# Editing a minibinder against a Rhizobacter chagasin-domain protein

A tryptophan on a short helix was the landmark of this binding site, with a strand bearing a phenylalanine and an arginine nearby. The target was a proteinase inhibitor I42 chagasin domain-containing protein from an unclassified Rhizobacter, possibly just one domain of it, and the minibinder had 88 residues. All structures and changes in binding here were computed, and none was measured.

Target sequence: MTIISRAWRPLALCVPFVLLAACASGDKPKLPVAPATVEAPGKSAVTVTSANDGARVVVAQAQELRVELPNSAWSIAQNFEWSVVDLGPGVLVPTGSRFERTARDVNPLESDGTTVFRFRPQAPGAVTLKLALRRPHRLDAPLQAVSFDVTVK

Starting binder: SDRRELRRRYLARLREIFEDPEDAEAFADFVEELIDETEEEEGEEVTEVAIASRNGSVGVVLFHENNVLARAVFTPEQVEEIVEEFKQ

Computed backbone of the complex, before any changes:
């Protein structure tokens, strides 16, 4: 006996579009745009922000990598903080982090400060650096996450 | 004084959030009490206040320079209670 409550819903009217997309020629996965590359030849540091999420980052042995991530008053009030989620082995060494208040006359509604993470090259290689805006001691989904494909030359 | 200038700044922000200027003033009086309590408990001067709002909730962050001294989020119900209490 087939159960009518099988939840055959109006979404079944959308099934033909899904099937058409699943038929391979009309469904594109997330289409790639070539990742932007960030580098700063001749400077003491390479700096990336949340606008550089997903970028390739090229860092020379003598350079510092700085990751500058904004945090809004709203998220700070809710106890959200940036933290390193994944660094990878042997290529970068974290050298510290600091929260820096934004000057009041620089759009306080969008960002009230920036957490600056610093890394020093340890060896040539490539790693994926991941950071997330989370509450400490919570396993909740992050409010925001960023990732950088870092190559140390 | 530094406190009067500080209040001017966060009150201006509250006036952007609250439709009724009297509600903004009442909430600013509450924030001033939060500042006083925080300075007493932490032993540090509050040098900056950040105010944010979403969906009727209000977030408040109190700073000494770059350091967060205290933070809280008030629900719409709590905001209403605060405003009612601080209006004479």
């Amino acid at each position: 006996m087939t159960i009518i409550s099988r939840a055959w819903r109006p979404l079944a009217l959308c099934v033909p579009f899904v099937l058409l997309a699943a038929c391979a020629s009309g469904d594109k996965p997330k289409l790639p745009v070539a990742p932007a590359t960030v580098e700063a030849p001749g400077k003491s540091a390479v700096t990336v922000t949340s606008a550089n999420d997903g970028a390739r980052v090229v860092v020379a042995q003598a350079q510092e990598l700085r990751v500058e991530l904004p945090n809004s008053a709203w998220s700070i009030a809710q106890n959200f903080e940036w933290s390193v989620v994944d660094l990878g082995p042997g290529v970068l060494v974290p050298t510290g982090s600091r929260f820096e208040r934004t000057a009041r006359d620089v759009n306080p509604l969008e960002s009230d400060g920036t957490t600056v993470f610093r890394f020093r090259p340890q060896a040539p290689g490539a790693v994926t650096l991941k950071l997330a805006l989370r509450r400490p001691h919570r396993l909740d989904a992050p409010l925001q996450a960023v990732s950088f494909d870092v190559t140390v030359k | 004084s530094d406190r009067r200038e500080l209040r001017r700044r966060y009150l201006a922000r509250l006036r952007e959030i609250f439709e009724d200027p009297e509600d903004a003033e009442a909430f600013a009086d509450f924030v001033e009490e939060l500042i006083d309590e925080t300075e007493e408990e932490e032993g540090e001067e509050v040098t900056e206040v950040a105010i944010a709002s979403r969906n009727g909730s209000v977030g408040v962050v109190l700073f000494h320079e770059n350091n967060v001294l205290a933070r809280a989020v008030f629900t719409p119900e709590q905001v209403e209670e605060i405003v009612e209490e601080f209006k004479q």

The starting binder laid its three-stranded sheet against the target's helix (Ala73 to Gln78) and strand (Phe99 to Arg101). A script chose the edits, all in the binder. Each candidate was compared with the parent sequence, meaning the best design so far, and its edits were carried forward only if it was predicted to improve on that parent.

## Candidate 1

The edit p.Val68Phe replaced a third-strand valine that just grazed target Ile76. From what the model said, it likely diminished binding. No reliable complex emerged, so the reason is a guess: the ring may have been too large, or the sheet may have missed a strand-friendly, beta-branched residue.

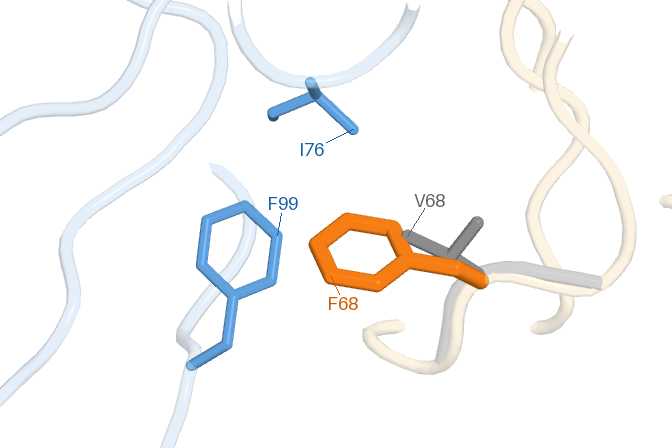
Binder p.Val68Phe near target Ile76 and Phe99, with the old side chain gray, the new one orange and target residues blue. Dashes in these pictures mark polar contacts in a single prediction; some don't hold up in repeat predictions, and the text doesn't count them.

## Candidate 2

This combined p.Arg13Gln, p.Asn66Gly, p.Val68Ile and p.Arg71Glu. Binder Arg13 had no lasting contact, Val68 grazed target Ile76, and Asn66 lay against target Glu100 while hydrogen-bonding to the Arg101 backbone. Binder Arg71 touched target Ala77 and hydrogen-bonded to Asn79 and the Ile76 backbone.

The variant was predicted to bind far less tightly than the parent sequence, and could not be placed with confidence. Changing two hydrogen-bonding residues at once was a plausible cause.

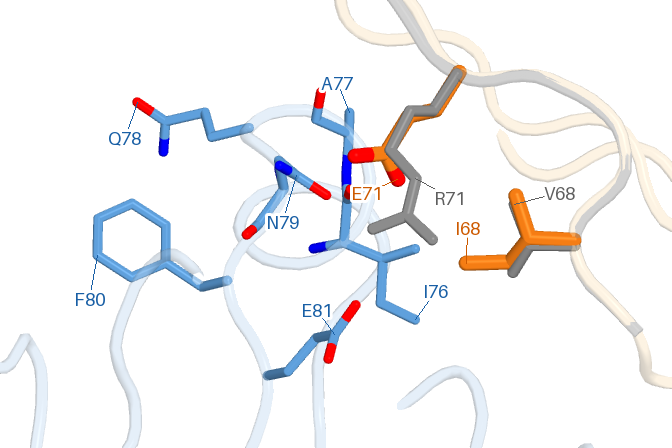
Binder p.Arg71Glu and p.Val68Ile with target Ile76, Ala77 and Asn79.

## Candidate 3

Here p.Ala50Trp came with p.Ser57Leu. Binder Ala50, in the first strand, brushed target Ala73, and loop residue Ser57 rested against target Trp74. The model flagged a possible large affinity loss and settled on no clear arrangement. Both edits added bulk beside the target helix, so either could have crowded it.

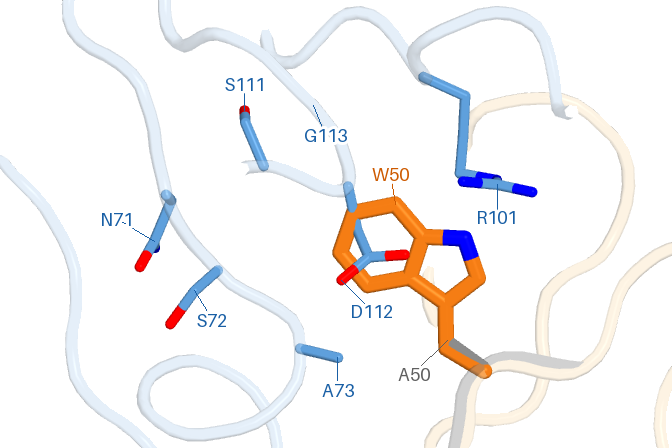
Binder p.Ala50Trp with target Ala73, Arg101 and Asp112.

## Candidate 4

The edits were p.Pro21Glu, p.Val58Ile, p.Arg71Lys and p.Ala72Leu. Binder Pro21 had no regular partner, Val58 and Ala72 skimmed target Trp74 and Ala77 respectively, and Arg71 hydrogen-bonded to target Ile76 and Asn79.

Expected binding was much weaker than the parent sequence's, with no dependable structure. Lysine keeps arginine's charge but not its hydrogen-bonding geometry, though the other edits could equally have been responsible.

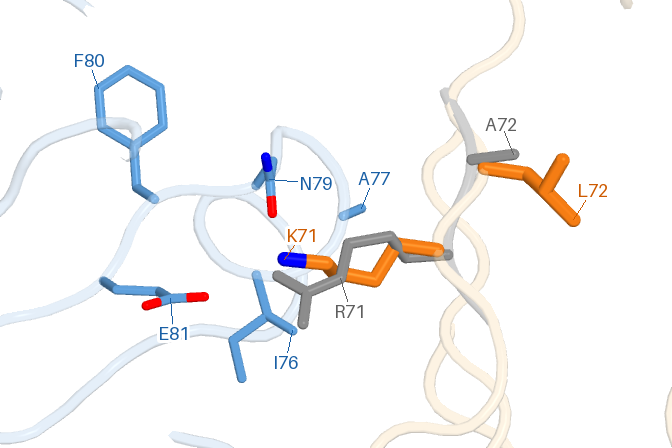
Binder p.Arg71Lys and p.Ala72Leu with target Ile76, Ala77 and Asn79.

## Candidate 5

Two binder arginines changed: p.Arg54Glu in the loop touching target Trp74, and p.Arg71Tyr at the hydrogen bonds to target Ile76 and Asn79. According to the model, the pair likely diminished binding sharply. The docking was too uncertain to separate the charge reversal from the rigid new ring.

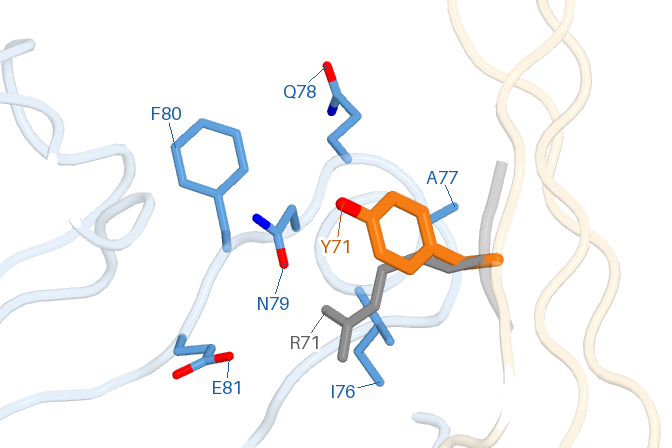
Binder p.Arg71Tyr with target Ile76, Ala77, Gln78 and Asn79.

## Candidate 6

This candidate carried p.Glu48Pro, p.Ala52Val, p.Phe63Gln and p.Asn66Trp. Binder Glu48 formed a salt bridge with target Arg101, and Ala52 nestled against target Ala73 and Trp74. Binder Phe63 met target Phe99 and Arg101, while Asn66 hydrogen-bonded to the Arg101 backbone.

It was predicted to bind far less tightly than the parent sequence, and no convincing complex formed. Stripping Arg101 of its partners may have been enough, and proline also tends to disrupt strands.

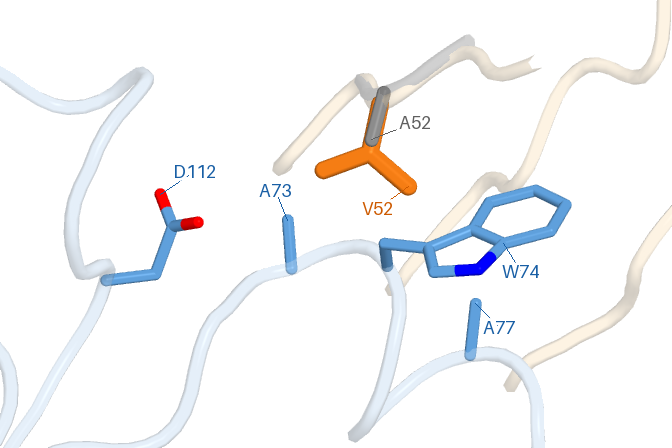
Binder p.Ala52Val with target Ala73, Trp74 and Ala77.

## Candidate 7

On its own, p.Arg54Tyr replaced the binder loop arginine lying against target Trp74. The prediction flagged a possible large drop in affinity. Pairing aromatic rings can look attractive, but this loop may not have held tyrosine at a useful angle. No trustworthy structure was available to check that.

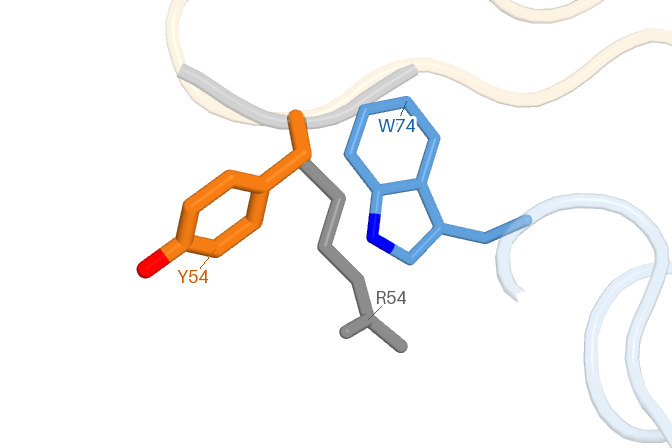
Binder p.Arg54Tyr beside target Trp74.

## Candidate 8

The edits were p.Arg9Glu, at a first-helix position without a persistent contact, and p.Phe63Lys, at the second-strand ring touching target Phe99 and Arg101. Binding was expected to be much weaker than the parent sequence's, and the binder's placement was unresolved. I would suspect the lysine, which traded aromatic surface for a positive charge near Arg101, but it was not tested alone.

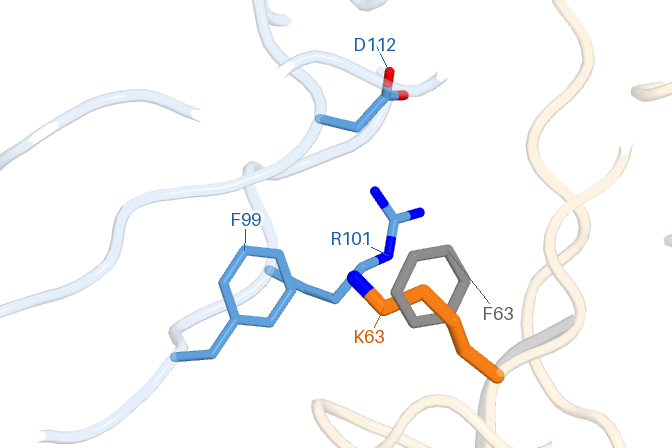
Binder p.Phe63Lys with target Phe99, Arg101 and Asp112.

## Candidate 9

This set was p.Arg13Val, p.Ser57Ile, p.Phe63Trp and p.Val73Phe. Binder Arg13 had no stable partner, Ser57 touched target Trp74, Phe63 met target Phe99 and Arg101, and Val73 sat against target Trp74, Ala77 and Gln78.

By the model's account, these edits likely weakened binding greatly, leaving no credible fit. Enlarging several interface side chains together may have overfilled the space between the proteins.

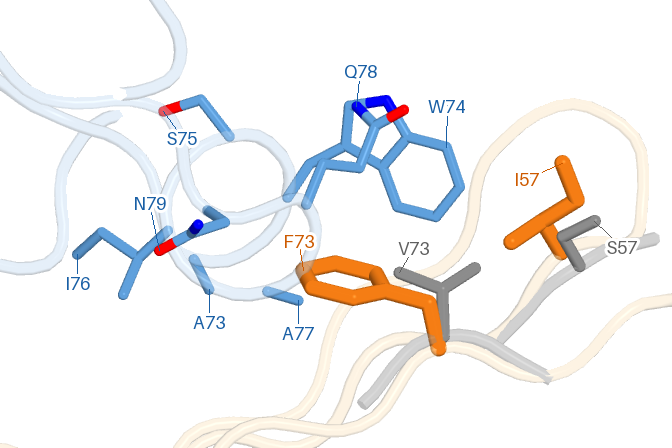
Binder p.Val73Phe and p.Ser57Ile with target Trp74, Ala77 and Gln78.

## Candidate 10

The lone edit p.Arg71Asn shortened the third-strand residue that touched target Ile76, Ala77 and Asn79. The variant was predicted to bind more tightly than the parent sequence, and became the new parent.

The binder moved somewhat. Its Asn71 kept the hydrogen bonds to target Asn79 and the Ile76 backbone, along with the Ala77 contact. A compact amide presumably did the same polar job with less flexible chain to immobilize.

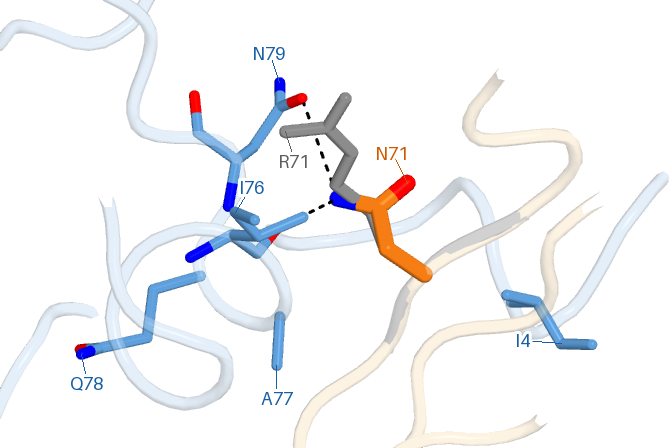
Binder p.Arg71Asn with target Ile76, Ala77 and Asn79.

## Candidate 11

Next came p.Thr47Val, at a first-strand position with no consistent contact, and p.Phe63Tyr, at the ring against target Phe99 and Arg101. The model flagged a possible affinity gain, and both edits were carried forward.

With some repositioning, binder Tyr63 kept the ring's contacts and added a hydrogen bond to target Asp112, whose carboxylate suits a hydroxyl donor. That seemed the likelier explanation, although Val47, still without a partner, might have stabilized the strand.

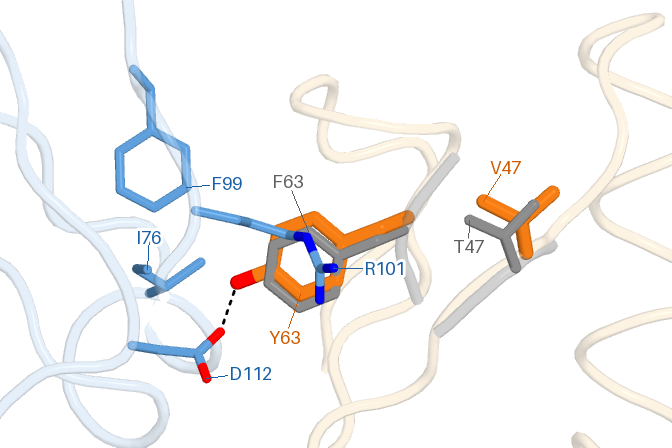
Binder p.Phe63Tyr and p.Thr47Val with target Phe99, Arg101 and Asp112.

## Candidate 12

The edit p.Ala50Met lengthened a binder residue then lightly touching target Ala73 and Asp112. Expected binding was weaker than the parent sequence's. Methionine reached target Pro108 and Asp112, and the binder was displaced somewhat. As may have happened with tryptophan here, extra bulk perhaps disturbed the surrounding fit.

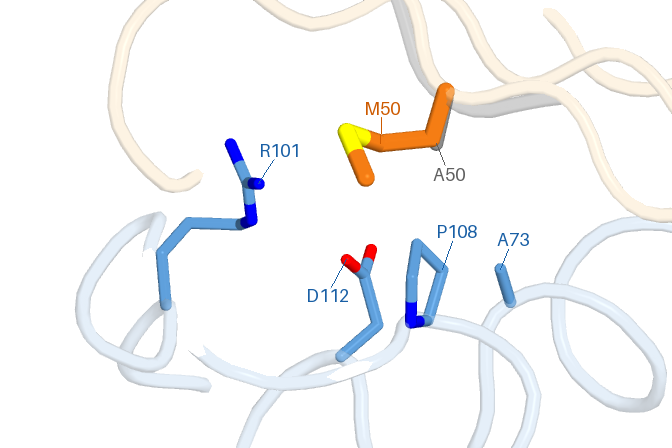
Binder p.Ala50Met with target Ala73, Pro108 and Asp112.

## Candidate 13

The edits were p.Glu48Asp, p.Arg54Pro, p.Asn55Asp and p.Thr75Glu. Binder Glu48 by then leaned on target Arg101 without its salt bridge, Arg54 touched target Trp74, and loop residues Asn55 and Thr75 had no firm contacts. From what the model said, the set likely enhanced binding, and it entered the parent sequence.

Binder Asp48 formed a salt bridge with target Arg101, Pro54 lay against Trp74, Glu75 brushed Val15, and Asp55 stayed unengaged. As the binder resettled, its Phe30 and Glu37 met target Trp8, and its Asn66 drew against Arg101. The charge pairing, a stiffer loop or the wider interface could each have helped.

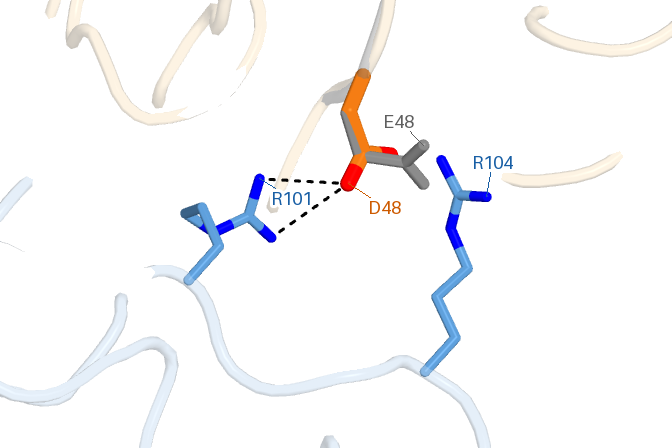
Binder p.Glu48Asp with target Arg101 and Arg104.

## Candidate 14

This paired p.Leu34Gln, at a second-helix leucine against target Trp8, with p.Asn71Ser, at the hydrogen bonds to target Ile76 and Asn79. The variant was predicted to bind less tightly than the parent sequence.

Binder Gln34 and Glu37 both lost touch with Trp8, while Ser71 kept the Ala77 contact but neither hydrogen bond. Serine was probably too short and glutamine too polar, though their shares could not be separated.

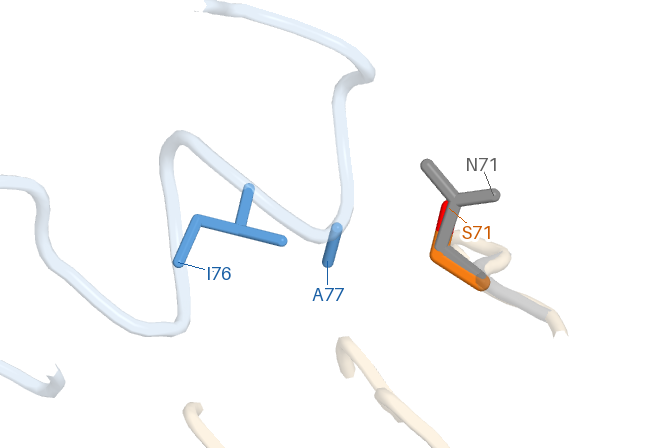
Binder p.Asn71Ser with target Ile76 and Ala77.

## Candidate 15

Here the edits were p.Tyr63Asp, p.Asn67Pro, p.Ala72Arg and p.Glu75Ala. Binder Tyr63 engaged target Phe99, Arg101 and Asp112, and Asn67 had no lasting contact. Binder Ala72 skimmed target Trp8 and Ala77, and Glu75 grazed target Val15. The model flagged a possible large affinity loss.

The binder docked differently. Its Asp63 formed a salt bridge with target Arg101 and touched Pro108, Pro67 met Arg98, Ala75 brushed His137, and Arg72 found no partner. The new charge pair apparently could not make up for the original fit.

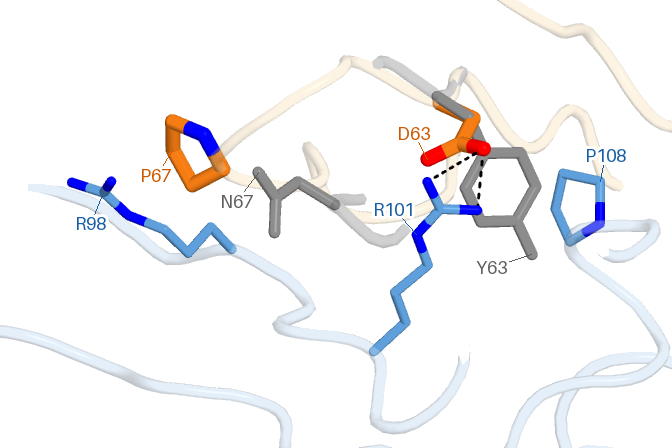
Binder p.Tyr63Asp and p.Asn67Pro with target Arg98, Arg101 and Pro108.

## Candidate 16

The edit p.Leu34Met changed the binder leucine on target Trp8, and p.Tyr63Gln changed the ring serving target Phe99, Arg101 and Asp112. Binding was expected to be far weaker than the parent sequence's, with no well-defined complex. Glutamine can donate a hydrogen bond but lacks an aromatic face, making it my main suspect, though methionine was not cleared.

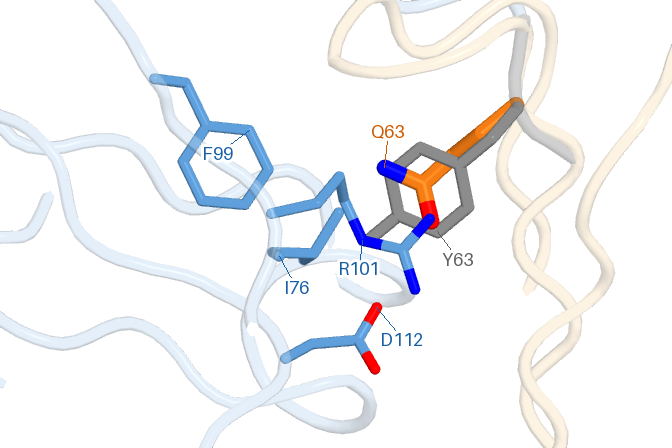
Binder p.Tyr63Gln with target Phe99, Arg101 and Asp112.

## Candidate 17

This combined p.Phe30Glu, p.Glu37Lys, p.Tyr63His and p.Val68Asn. Binder Phe30 and Glu37 rested on target Trp8, Tyr63 engaged target Phe99, Arg101 and Asp112, and Val68 grazed target Ile3 and Ile76.

The model suggested that these edits likely diminished binding greatly, and it found no secure placement. Swapping hydrophobic surface for polar groups in several patches was a plausible reason.

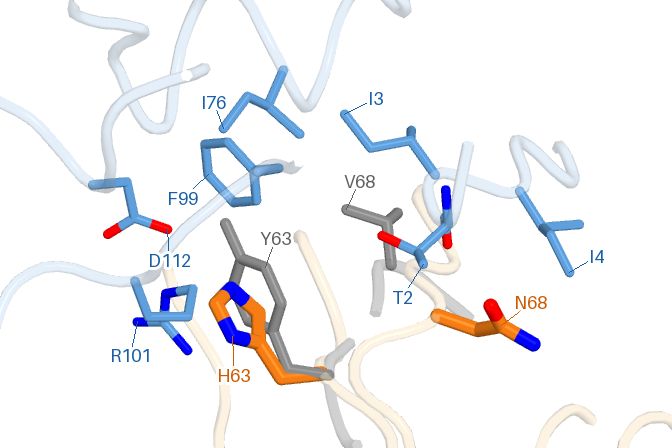
Binder p.Tyr63His and p.Val68Asn with target Ile3, Ile76, Phe99, Arg101 and Asp112.

## Candidate 18

The single edit p.Tyr63Trp enlarged the binder ring that touched target Phe99 and Arg101 and hydrogen-bonded to Asp112. The variant was predicted to bind far less tightly than the parent sequence.

Tryptophan retained Phe99 and Arg101 and reached target Ile76, but lost Asp112. The binder slid, bringing its Asp48 against Arg101 while its Phe30 left Trp8 and its Asn66 lost close contact with Glu100 and Arg101. Phenylalanine had managed without the hydrogen bond, so bulk probably mattered too.

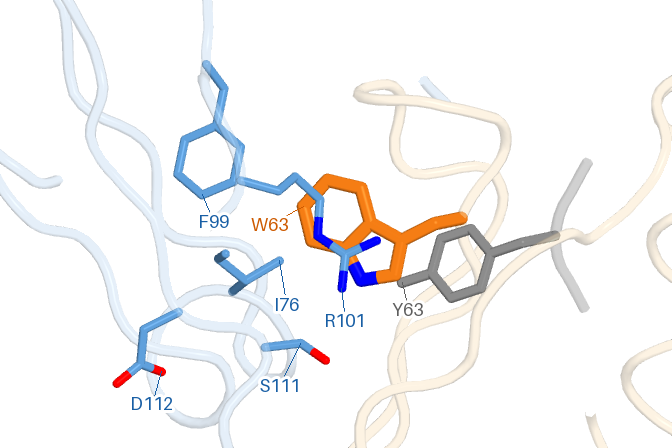
Binder p.Tyr63Trp with target Ile76, Phe99, Arg101 and Asp112.

## The resulting design

Candidate 13 was the best overall, carrying p.Thr47Val, p.Glu48Asp, p.Arg54Pro, p.Asn55Asp, p.Phe63Tyr, p.Arg71Asn and p.Thr75Glu. It was predicted to bind far better than the starting design, through a confidently modelled interface.

Final binder: SDRRELRRRYLARLREIFEDPEDAEAFADFVEELIDETEEEEGEEVVDVAIASPDGSVGVVLYHENNVLANAVFEPEQVEEIVEEFKQ

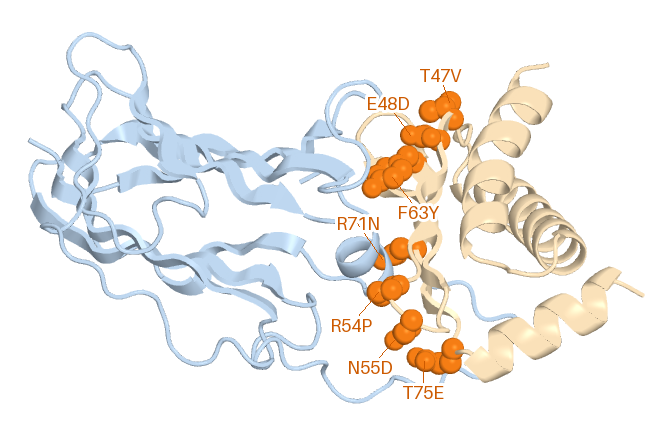
The whole final complex, with the target pale blue, the binder pale orange and side chains differing from the start as orange spheres.

## What this target wants

At the target helix, the predictions favored compact binder residues: Ala52, Pro54, Ser57 and Val73 around target Trp74, and Val61 against Ile76 and Ala77. Binder position 71 did best with a short amide, hydrogen-bonding to target Asn79 and the Ile76 backbone.

At the target strand, they favored tyrosine at binder position 63, with its ring against Phe99 and Arg101 and its hydroxyl toward Asp112. Target Arg101 also took an acid at binder position 48 and a backbone hydrogen bond from binder Asn66. Binder Phe30, Leu34 and Glu37 covered target Trp8, while binder Gln78 and Ile82 met target Leu11. Binder Arg9 remained near the like-charged target Arg104, and no edit tested that position alone.

The clearest things to avoid, each predicted to weaken binding by itself, were methionine at binder position 50, tyrosine at 54, tryptophan at 63 and phenylalanine at 68. Non-aromatic residues at 63 and polar replacements for Phe30 or Leu34 also fared poorly, though only alongside other edits. Overall, the predictions favored a close fit and well-placed polar groups over added bulk.